A tryptophan sits in a loop of our target, beside a proline, with helices nearby that carry both greasy and charged side chains. The protein is pyridoxine 5'-phosphate synthase from Terasakiella pusilla, an enzyme of vitamin B6 synthesis, and our binder is a nanobody of 122 residues.

Here is the target: MTALSININKIALLRNQRENDVIDLADYAVQALEAGADGITVHPRPDERHVRFDDLSVLAEVIKTYRQKRSVELNVEGYPSEAFLEHVLKIAPDQVTLVPDPPEAKTSEFGWNVAQNAAFLTEVIGRLKAHGCRVSLFLDPDSSQLSPAAEVGADCVELHTGDFAQAYVQGRAQDEVHRYVQVALLARSYGLKVNAGHDLNKSNLKFLTSHIPWLHEVSIGHALIADCLSMGMVNCVRAYKGKMRRSMIQAAKSA

And here is the starting nanobody: QVQLQESGGGLVQAGGSLRLSCAASGTISSIGIMGWYRQAPGKERELVAGILSNGFTAYADSVKGRFTISRDNAKNTVYLQMNSLKPEDTAVYYCAVEWFPPENPGEVYKYWGQGTQVTVSS

Predicted complex (target, then binder):
């Protein structure tokens, strides 16, 4: 069903605040996978403010080892600078999520204009796929970029769910989710798998997945890590997986 | 098991209209997505329009504003109203149903109709 990828950037951020061994990033990745997470997501930036490039090989080994038990994936996000590509092609993660914001940006706030970047993205995606990576493009929930995304050779799109998360808090989730449903349906017609990420939490995740049952993967970071402060990683991951399972049952009943 | 019966295809001149129907037999109260796909000669099958059980719709960009999908739950029937038809709309049109059973997470049942030919002459 919909895969759950745990974005552990915030754990790496906390680890970087002290020069000691109290926080072991790999151990938290293992805990997430043991609890039923389908993958790990990281976004290494050049300043290494949270995930560092050296973390990539450690996490790739965690994934490789755990894959002996069940199917799990490493997803690496970033702007496709040559420096980023050097690290990623060496590691060959299962998925690479390309974002349009320059490396100095603090967060990813909007999706690609794929049409304006078609030649560049075609070349980058070709290199990544030749090394066995599945490629996802970060998009705003706008159908105009779907045909260009397929044409440049993307395997997936990741929809920016920030507007949905805001609408959910404001009591407008039903209207806003319709926009995401339309884009996600159309993505299937172009042969694109649909991922989602940004500001997802236990409550809005259940709502989103009940309306888009074909959603391929969600990547959840900040809210999930904050919940872990109260619940611990294992209980937290199980709670999120439980919300996704119950959303499918609820979707069937509304029919 | 779901069985699908399409009707309403044919030959029409550019600028004309057709209405496709797809009647579903079997249990449809749990049917998640009903839709229309099309396949032109030498091309891959593509989604034209989809409709969820809650009434949400989506359209391919090439047909948006010209085609309307609708659903009659009492008759277990989905319709595709096709207006302002163009020669590039010429294809075999297929009805499809996708079902996501709650007891078997990860299973997707997909059922296809036999197809109905739509030909738009210039």
């Amino acid at each position: 069903m919909t895969a759950l990828s745990i974005n552990i950037n915030k754990i790496a951020l906390l680890r970087n605040q002290r020069e000691n061994d109290v926080i072991d990033l790999a151990d938290y990745a293992v805990q997430a996978l043991e609890a039923g997470a389908d993958g790990i997501t990281v976004h290494p930036r050049p300043d290494e403010r949270h995930v560092r490039f050296d973390d990539l090989s450690v996490l790739a080994e965690v994934i490789k080892t755990y894959r002996q038990k069940r199917s799990v994936e490493l997803n690496v996000e970033g702007y496709p600078s040559e420096a980023f590509l050097e690290h990623v092609l060496k590691i060959a993660p299962d998925q690479v999520t390309l974002v349009p914001d320059p490396p100095e940006a603090k967060t990813s706030e909007f999706g690609w204009n794929v049409a304006q970047n078609a030649a560049f993205l075609t070349e980058v995606i070709g290199r990544l796929k030749a090394h066995g990576c599945r490629v996802s493009l970060f998009l705003d929930p706008d159908s105009s970029q779907l045909s260009p995304a397929a044409e440049v050779g993307a395997d997936c799109v990741e929809l920016h769910t920030g507007d949905f998360a805001q609408a959910y808090v404001q009591g407008r989730a039903q209207d806003e989710v319709h926009r995401y449903v339309q884009v996600a349906l159309l993505a299937r017609s172009y042969g694109l798998k649909v991922n989602a990420g940004h500001d997802l939490n236990k409550s809005n995740l259940k709502f989103l997945t009940s309306h888009i049952p074909w959603l391929h993967e969600v990547s959840i970071g900040h809210a999930l890590i904050a919940d872990c402060l109260s619940m611990g990683m294992v209980n937290c991951v199980r709670a999120y997986k439980g919300k996704m399972r119950r959303s499918m049952i609820q979707a069937a009943k509304s029919a | 098991q779901v069985q699908l019966q399409e009707s309403g295809g044919g030959l029409v001149q550019a600028g004309g209209s057709l209405r496709l129907s797809c009647a579903a037999s079997g249990t449809i109260s749990s049917i998640g997505i009903m839709g229309w796909y099309r396949q032109a000669p030498g091309k891959e099958r593509e989604l034209v329009a989809g409709i969820l059980s809650n009434g949400f719709t989506a359209y391919a960009d090439s047909v948006k504003g010209r085609f309307t999908i609708s659903r009659d739950n009492a008759k277990n029937t989905v319709y595709l109203q096709m207006n302002s038809l163009k020669p590039e709309d010429t294809a075999v049109y297929y009805c499809a149903v996708e079902w996501f059973p709650p007891e078997n997470p990860g299973e997707v049942y997909k059922y296809w109709g036999q197809g109905t030919q739509v030909t738009v002459s210039s």

Numbering runs straight along each chain, with no antibody scheme. Every structure is computed, and every change in binding reflects how a prediction model rates the interface, so nothing here is measured. The starting nanobody, which the model cannot place reliably on the target, is our current lead.

We begin with F56L/P105E, in the binder's CDR2 and CDR3. Without a reliable placement, neither old residue has contacts we can name. The predicted effect is about neutral, and the lead stays. L56 rests against the target's H178 and V181, while E105 finds no lasting partner.

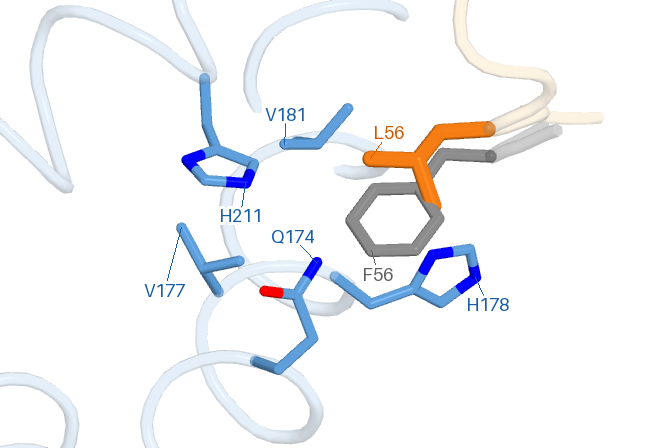
F56L near target Q174, V177, H178, V181 and H211, with the old side chain gray, the new one orange and target residues blue. These views use one predicted model apiece and draw its polar contacts as dashes; only those that persist from model to model count as bonds in the text.

Next comes N54L/E98Q, making a CDR2 position greasy and removing a CDR3 charge, again with no known contacts to lose. The modelled interface deteriorates. The binder remains unplaced, so we cannot say which swap matters.

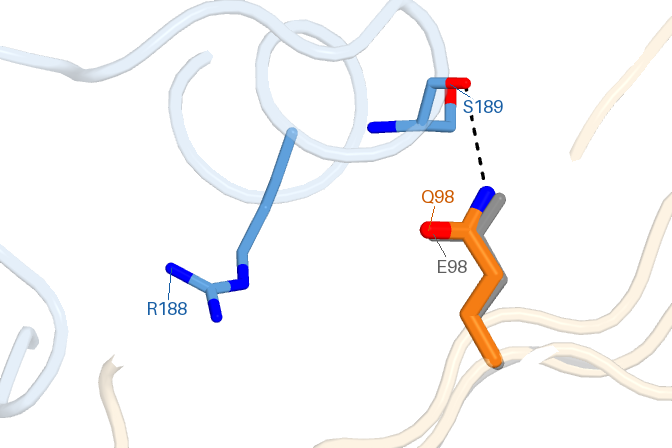
E98Q with target R188 and S189, the old binder laid onto the new pose.

S29A/S30D/E98K changes two CDR1 serines and reverses the charge at 98, all residues without established partners. The predicted effect is negative, and no dependable pose emerges. Both designs that remove the acid at 98 have lost ground, though each carries other swaps.

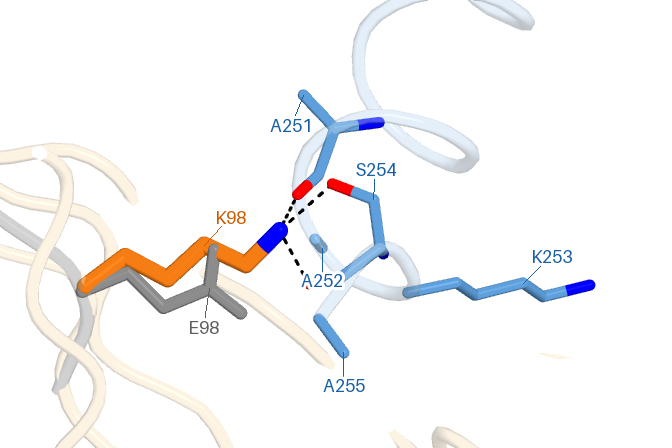
E98K with target residues A251 to A255, the old binder laid onto the new pose.

With F56G/P102E, the unplaced lead gives up an aromatic ring in CDR2 and a proline in CDR3. Here the modelled interface deteriorates. Both swaps could loosen their loops, but we have no trustworthy contacts to check that against.

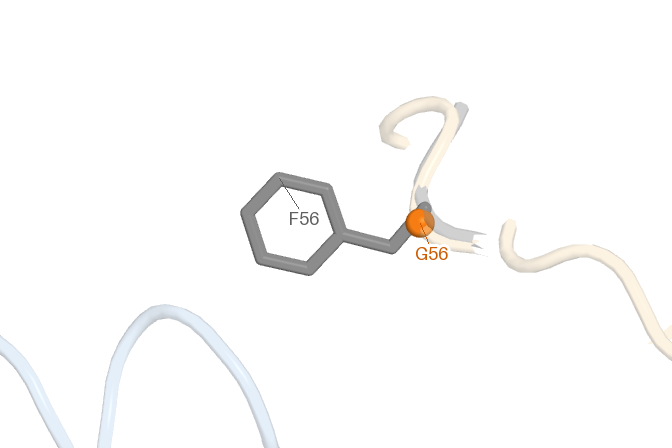
F56G, the old binder laid onto the new pose, with no target residue close enough to draw.

T57S/A58D/Y59L rewrites three consecutive CDR2 residues, whose partners are likewise unknown. This design has a negative predicted effect, and its position is too uncertain to suggest why.

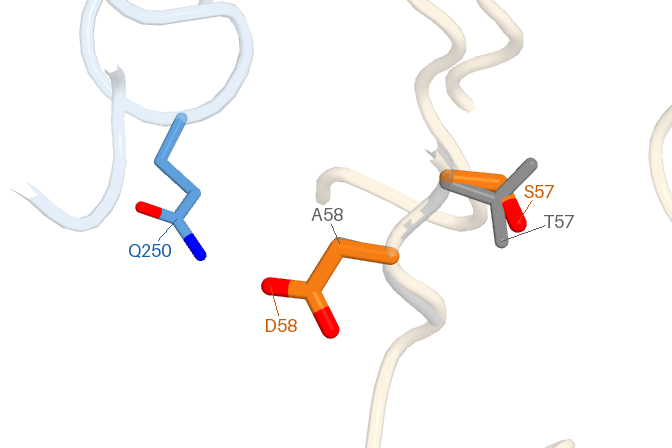
A58D and T57S with target Q250, the old binder laid onto the new pose.

Now take I33M/F56L/T57L, which puts flexible hydrophobic side chains at three positions with no assigned contacts. The modelled interface deteriorates, with no settled pose. L56 also appeared in the neutral design, so its companions may account for the difference.

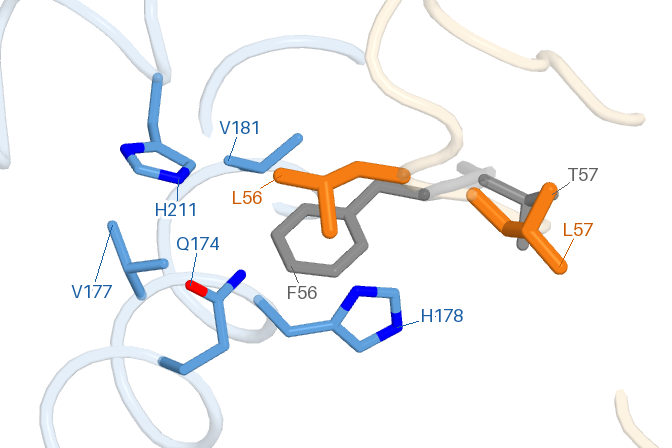
F56L and T57L near target Q174, V177, H178, V181 and H211.

P102E/G106D puts two acids into CDR3, in place of a proline and a glycine with no known partners. The predicted effect is positive, and this becomes the current lead. The binder now has a defined pose, in which D106 hydrogen-bonds to the backbone of target M1. E102 makes no consistent contact, and since it also appeared in a losing design, it does not guarantee a gain.

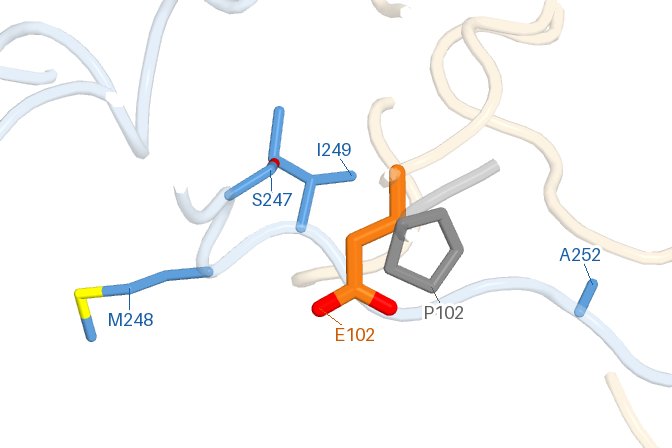
P102E near target S247, M248, I249 and A252.

On that lead we try L52M/S53F/T57R, all in CDR2. L52 lies against the target's V181 and W214, our tryptophan. S53 grazes I249, and T57 makes backbone hydrogen bonds with H178 and Q182. The modelled interface deteriorates sharply, and the pose is no longer reliable. Three longer or bulkier side chains may be more than this face can accommodate.

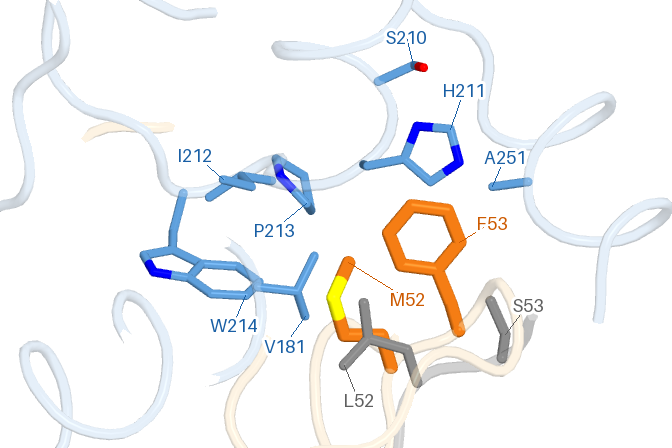
L52M and S53F near target V181, H211, P213, W214 and A251.

N54S/E98D shortens two side chains. The binder's N54 only brushes target H211, while E98 forms a salt bridge with R188. The modelled interface improves, giving us a new lead with a shifted pose. S54 nestles against I249, and their backbones share a hydrogen bond, while D98 keeps the salt bridge. A small serine plausibly lets the two main chains approach. The gain comes even though binder D61 loses a hydrogen bond to target S143 and binder K110 moves near the like-charged R188.

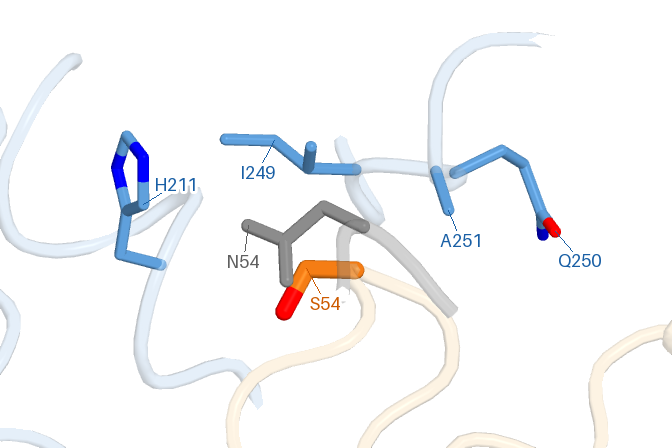
N54S near target H211, I249, Q250 and A251.

S54R/F56K brings two positive charges into CDR2. S54 holds that backbone bond to I249, and F56 lies across the target's V177, H178, V181 and H211. The predicted effect is strongly negative, and the model can no longer place the binder. Lysine is probably a poor substitute for a ring on this partly greasy patch, and arginine may crowd the backbone pairing.

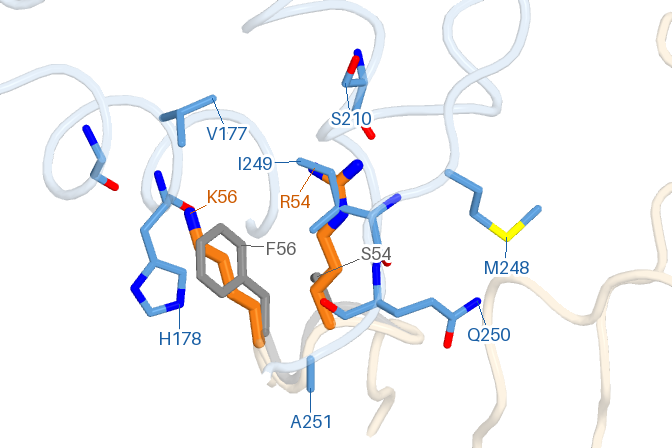
F56K and S54R near target V177, H178, M248, I249 and A251, the variant laid onto the earlier pose.

Consider G32N/F100L/D106S. In the lead, G32 just reaches target M248, F100 presses on P213, W214 and M248, and D106 now only skims M1. The modelled interface improves greatly, and we carry all three forward. L100 keeps W214 and makes a backbone hydrogen bond to R246. S106 sits against H216, hydrogen-bonds to it, and adds a backbone bond to R188. N32 has no stable partner.

Meanwhile the binder's I31 settles onto P213, R246 and M248, so trimming the ring at 100 may have made room for it. The L52 contact with V181, the S54 contact with I249 and the P105 contact with M1 fall away. We cannot divide the credit among the swaps.

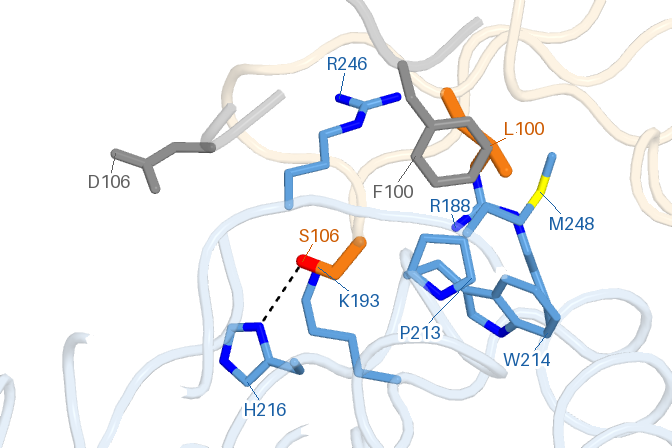
F100L and D106S near target R188, P213, W214, H216, R246 and M248.

L100D/V108I stays within CDR3, where L100 covers W214 and bonds to R246, and V108 leans on R188. The predicted effect is heavily negative, with no dependable pose left. Despite the arginines nearby, aspartate probably cannot replace a hydrophobic side chain against tryptophan, although I108 may contribute too.

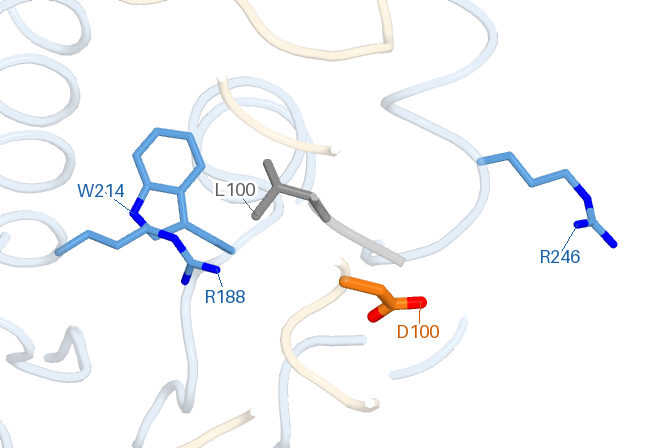
L100D near target R188, W214 and R246.

S54N/A58D/S106D restores two earlier residues and adds an acid at 58. At this point S54 touches M248 and pairs backbones with A251, A58 sits on L185 and L186, and S106 bonds to H216 and R188. The modelled interface deteriorates badly, and the placement becomes uncertain. A charge against two leucines looks costly. N54 and D106 both served in an earlier lead, but may not suit the present arrangement.

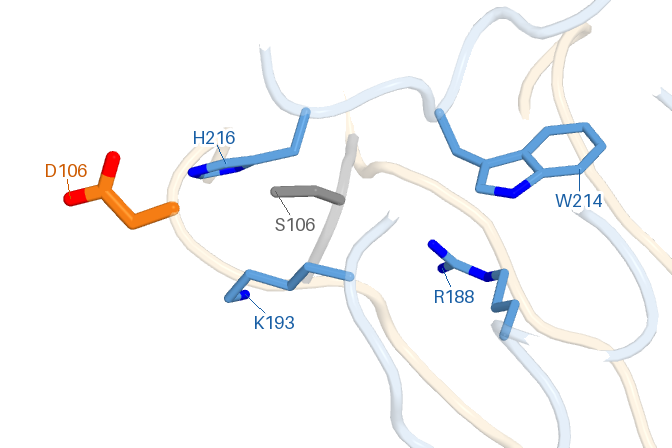
S106D near target R188, K193, W214 and H216, the variant laid onto the earlier pose.

In G50T/W99L/Y109N, the old residues touch little: G50 has no regular partner, and W99 and Y109 only graze R188. The predicted effect is positive, and this design takes the lead. T50 now meets target L185, perhaps filling space that glycine left empty. L99 brushes R246, and N109 brushes R188. Around that arginine, L100 gains a contact while S106 loses its backbone bond. Any of the three swaps could be responsible.

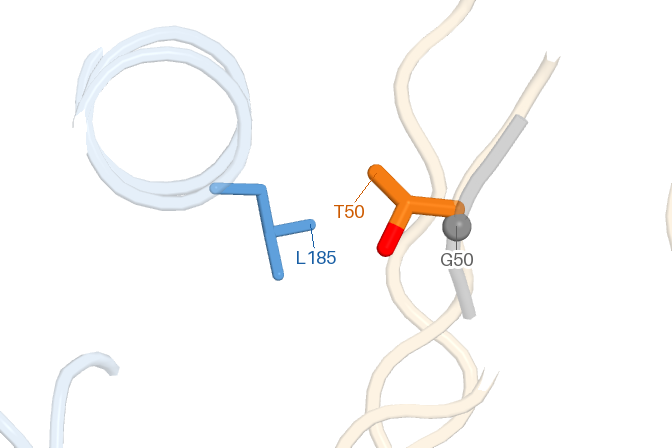
G50T beside target L185.

I31F/S54N enlarges two residues. I31 fits against the target's P213, R246 and M248, while S54 touches M248 and Q250 and pairs backbones with A251. The modelled interface deteriorates steeply. F31 keeps P213 but trades the other two for W214 and A255, and N54 has no lasting contact. The binder also loses I33 on W214, F56 on H211 and A58 on Q182. The larger side chains seem to unseat their neighbours, though we cannot separate their effects.

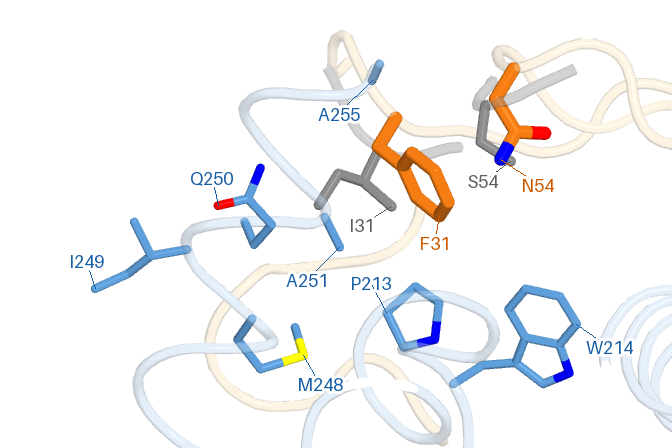
I31F and S54N near target P213, W214, M248, Q250, A251 and A255.

The best design overall is therefore the lead from G50T/W99L/Y109N. Relative to the start it carries G32N/G50T/N54S/E98D/W99L/F100L/P102E/G106S/Y109N, and its predicted interface is much improved and confidently placed.

Here is its sequence: QVQLQESGGGLVQAGGSLRLSCAASGTISSINIMGWYRQAPGKERELVATILSSGFTAYADSVKGRFTISRDNAKNTVYLQMNSLKPEDTAVYYCAVDLLPEENPSEVNKYWGQGTQVTVSS

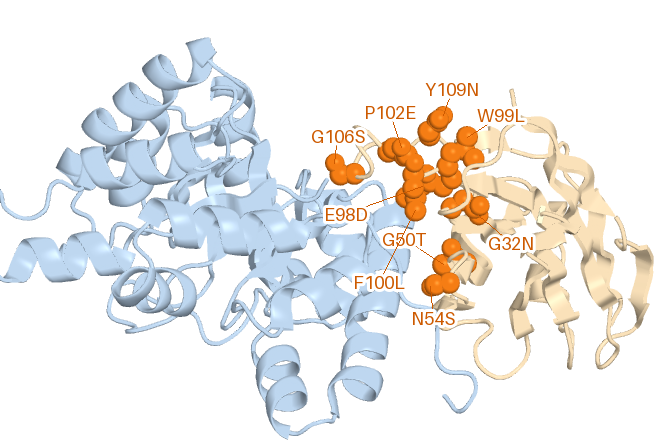
The whole complex, target pale blue and binder pale orange, with side chains that differ from the start as orange spheres.

So what does this target want? The predictions favor hydrophobic cover for W214, supplied by the binder's I33, L52, L100 and P105, with I31 alongside on P213, R246 and M248. On the helical face they favor compact residues, T50 and A58, against L185, framework L47 against S189, and a hydrophobic side chain at 56 over H178 and V181. Phenylalanine serves there in the best design, and leucine reached the same pair.

Polar groups do best where they have definite partners. The binder's D98 forms a salt bridge with target R188, E107 forms another with K193, and S106 hydrogen-bonds to H216. A small serine at 54 accompanies the backbone pairing with A251, while L100 and P101 make backbone bonds to R246, and P105 and E107 to R188.

The predictions disfavor charges at the binder's packing positions 56, 58 and 100, loss of the acid at 98, and extra bulk at 31 or 52 to 54. Every swap came with others, so each of those warnings is an inference, and whether any of these nanobodies binds remains a question for experiment.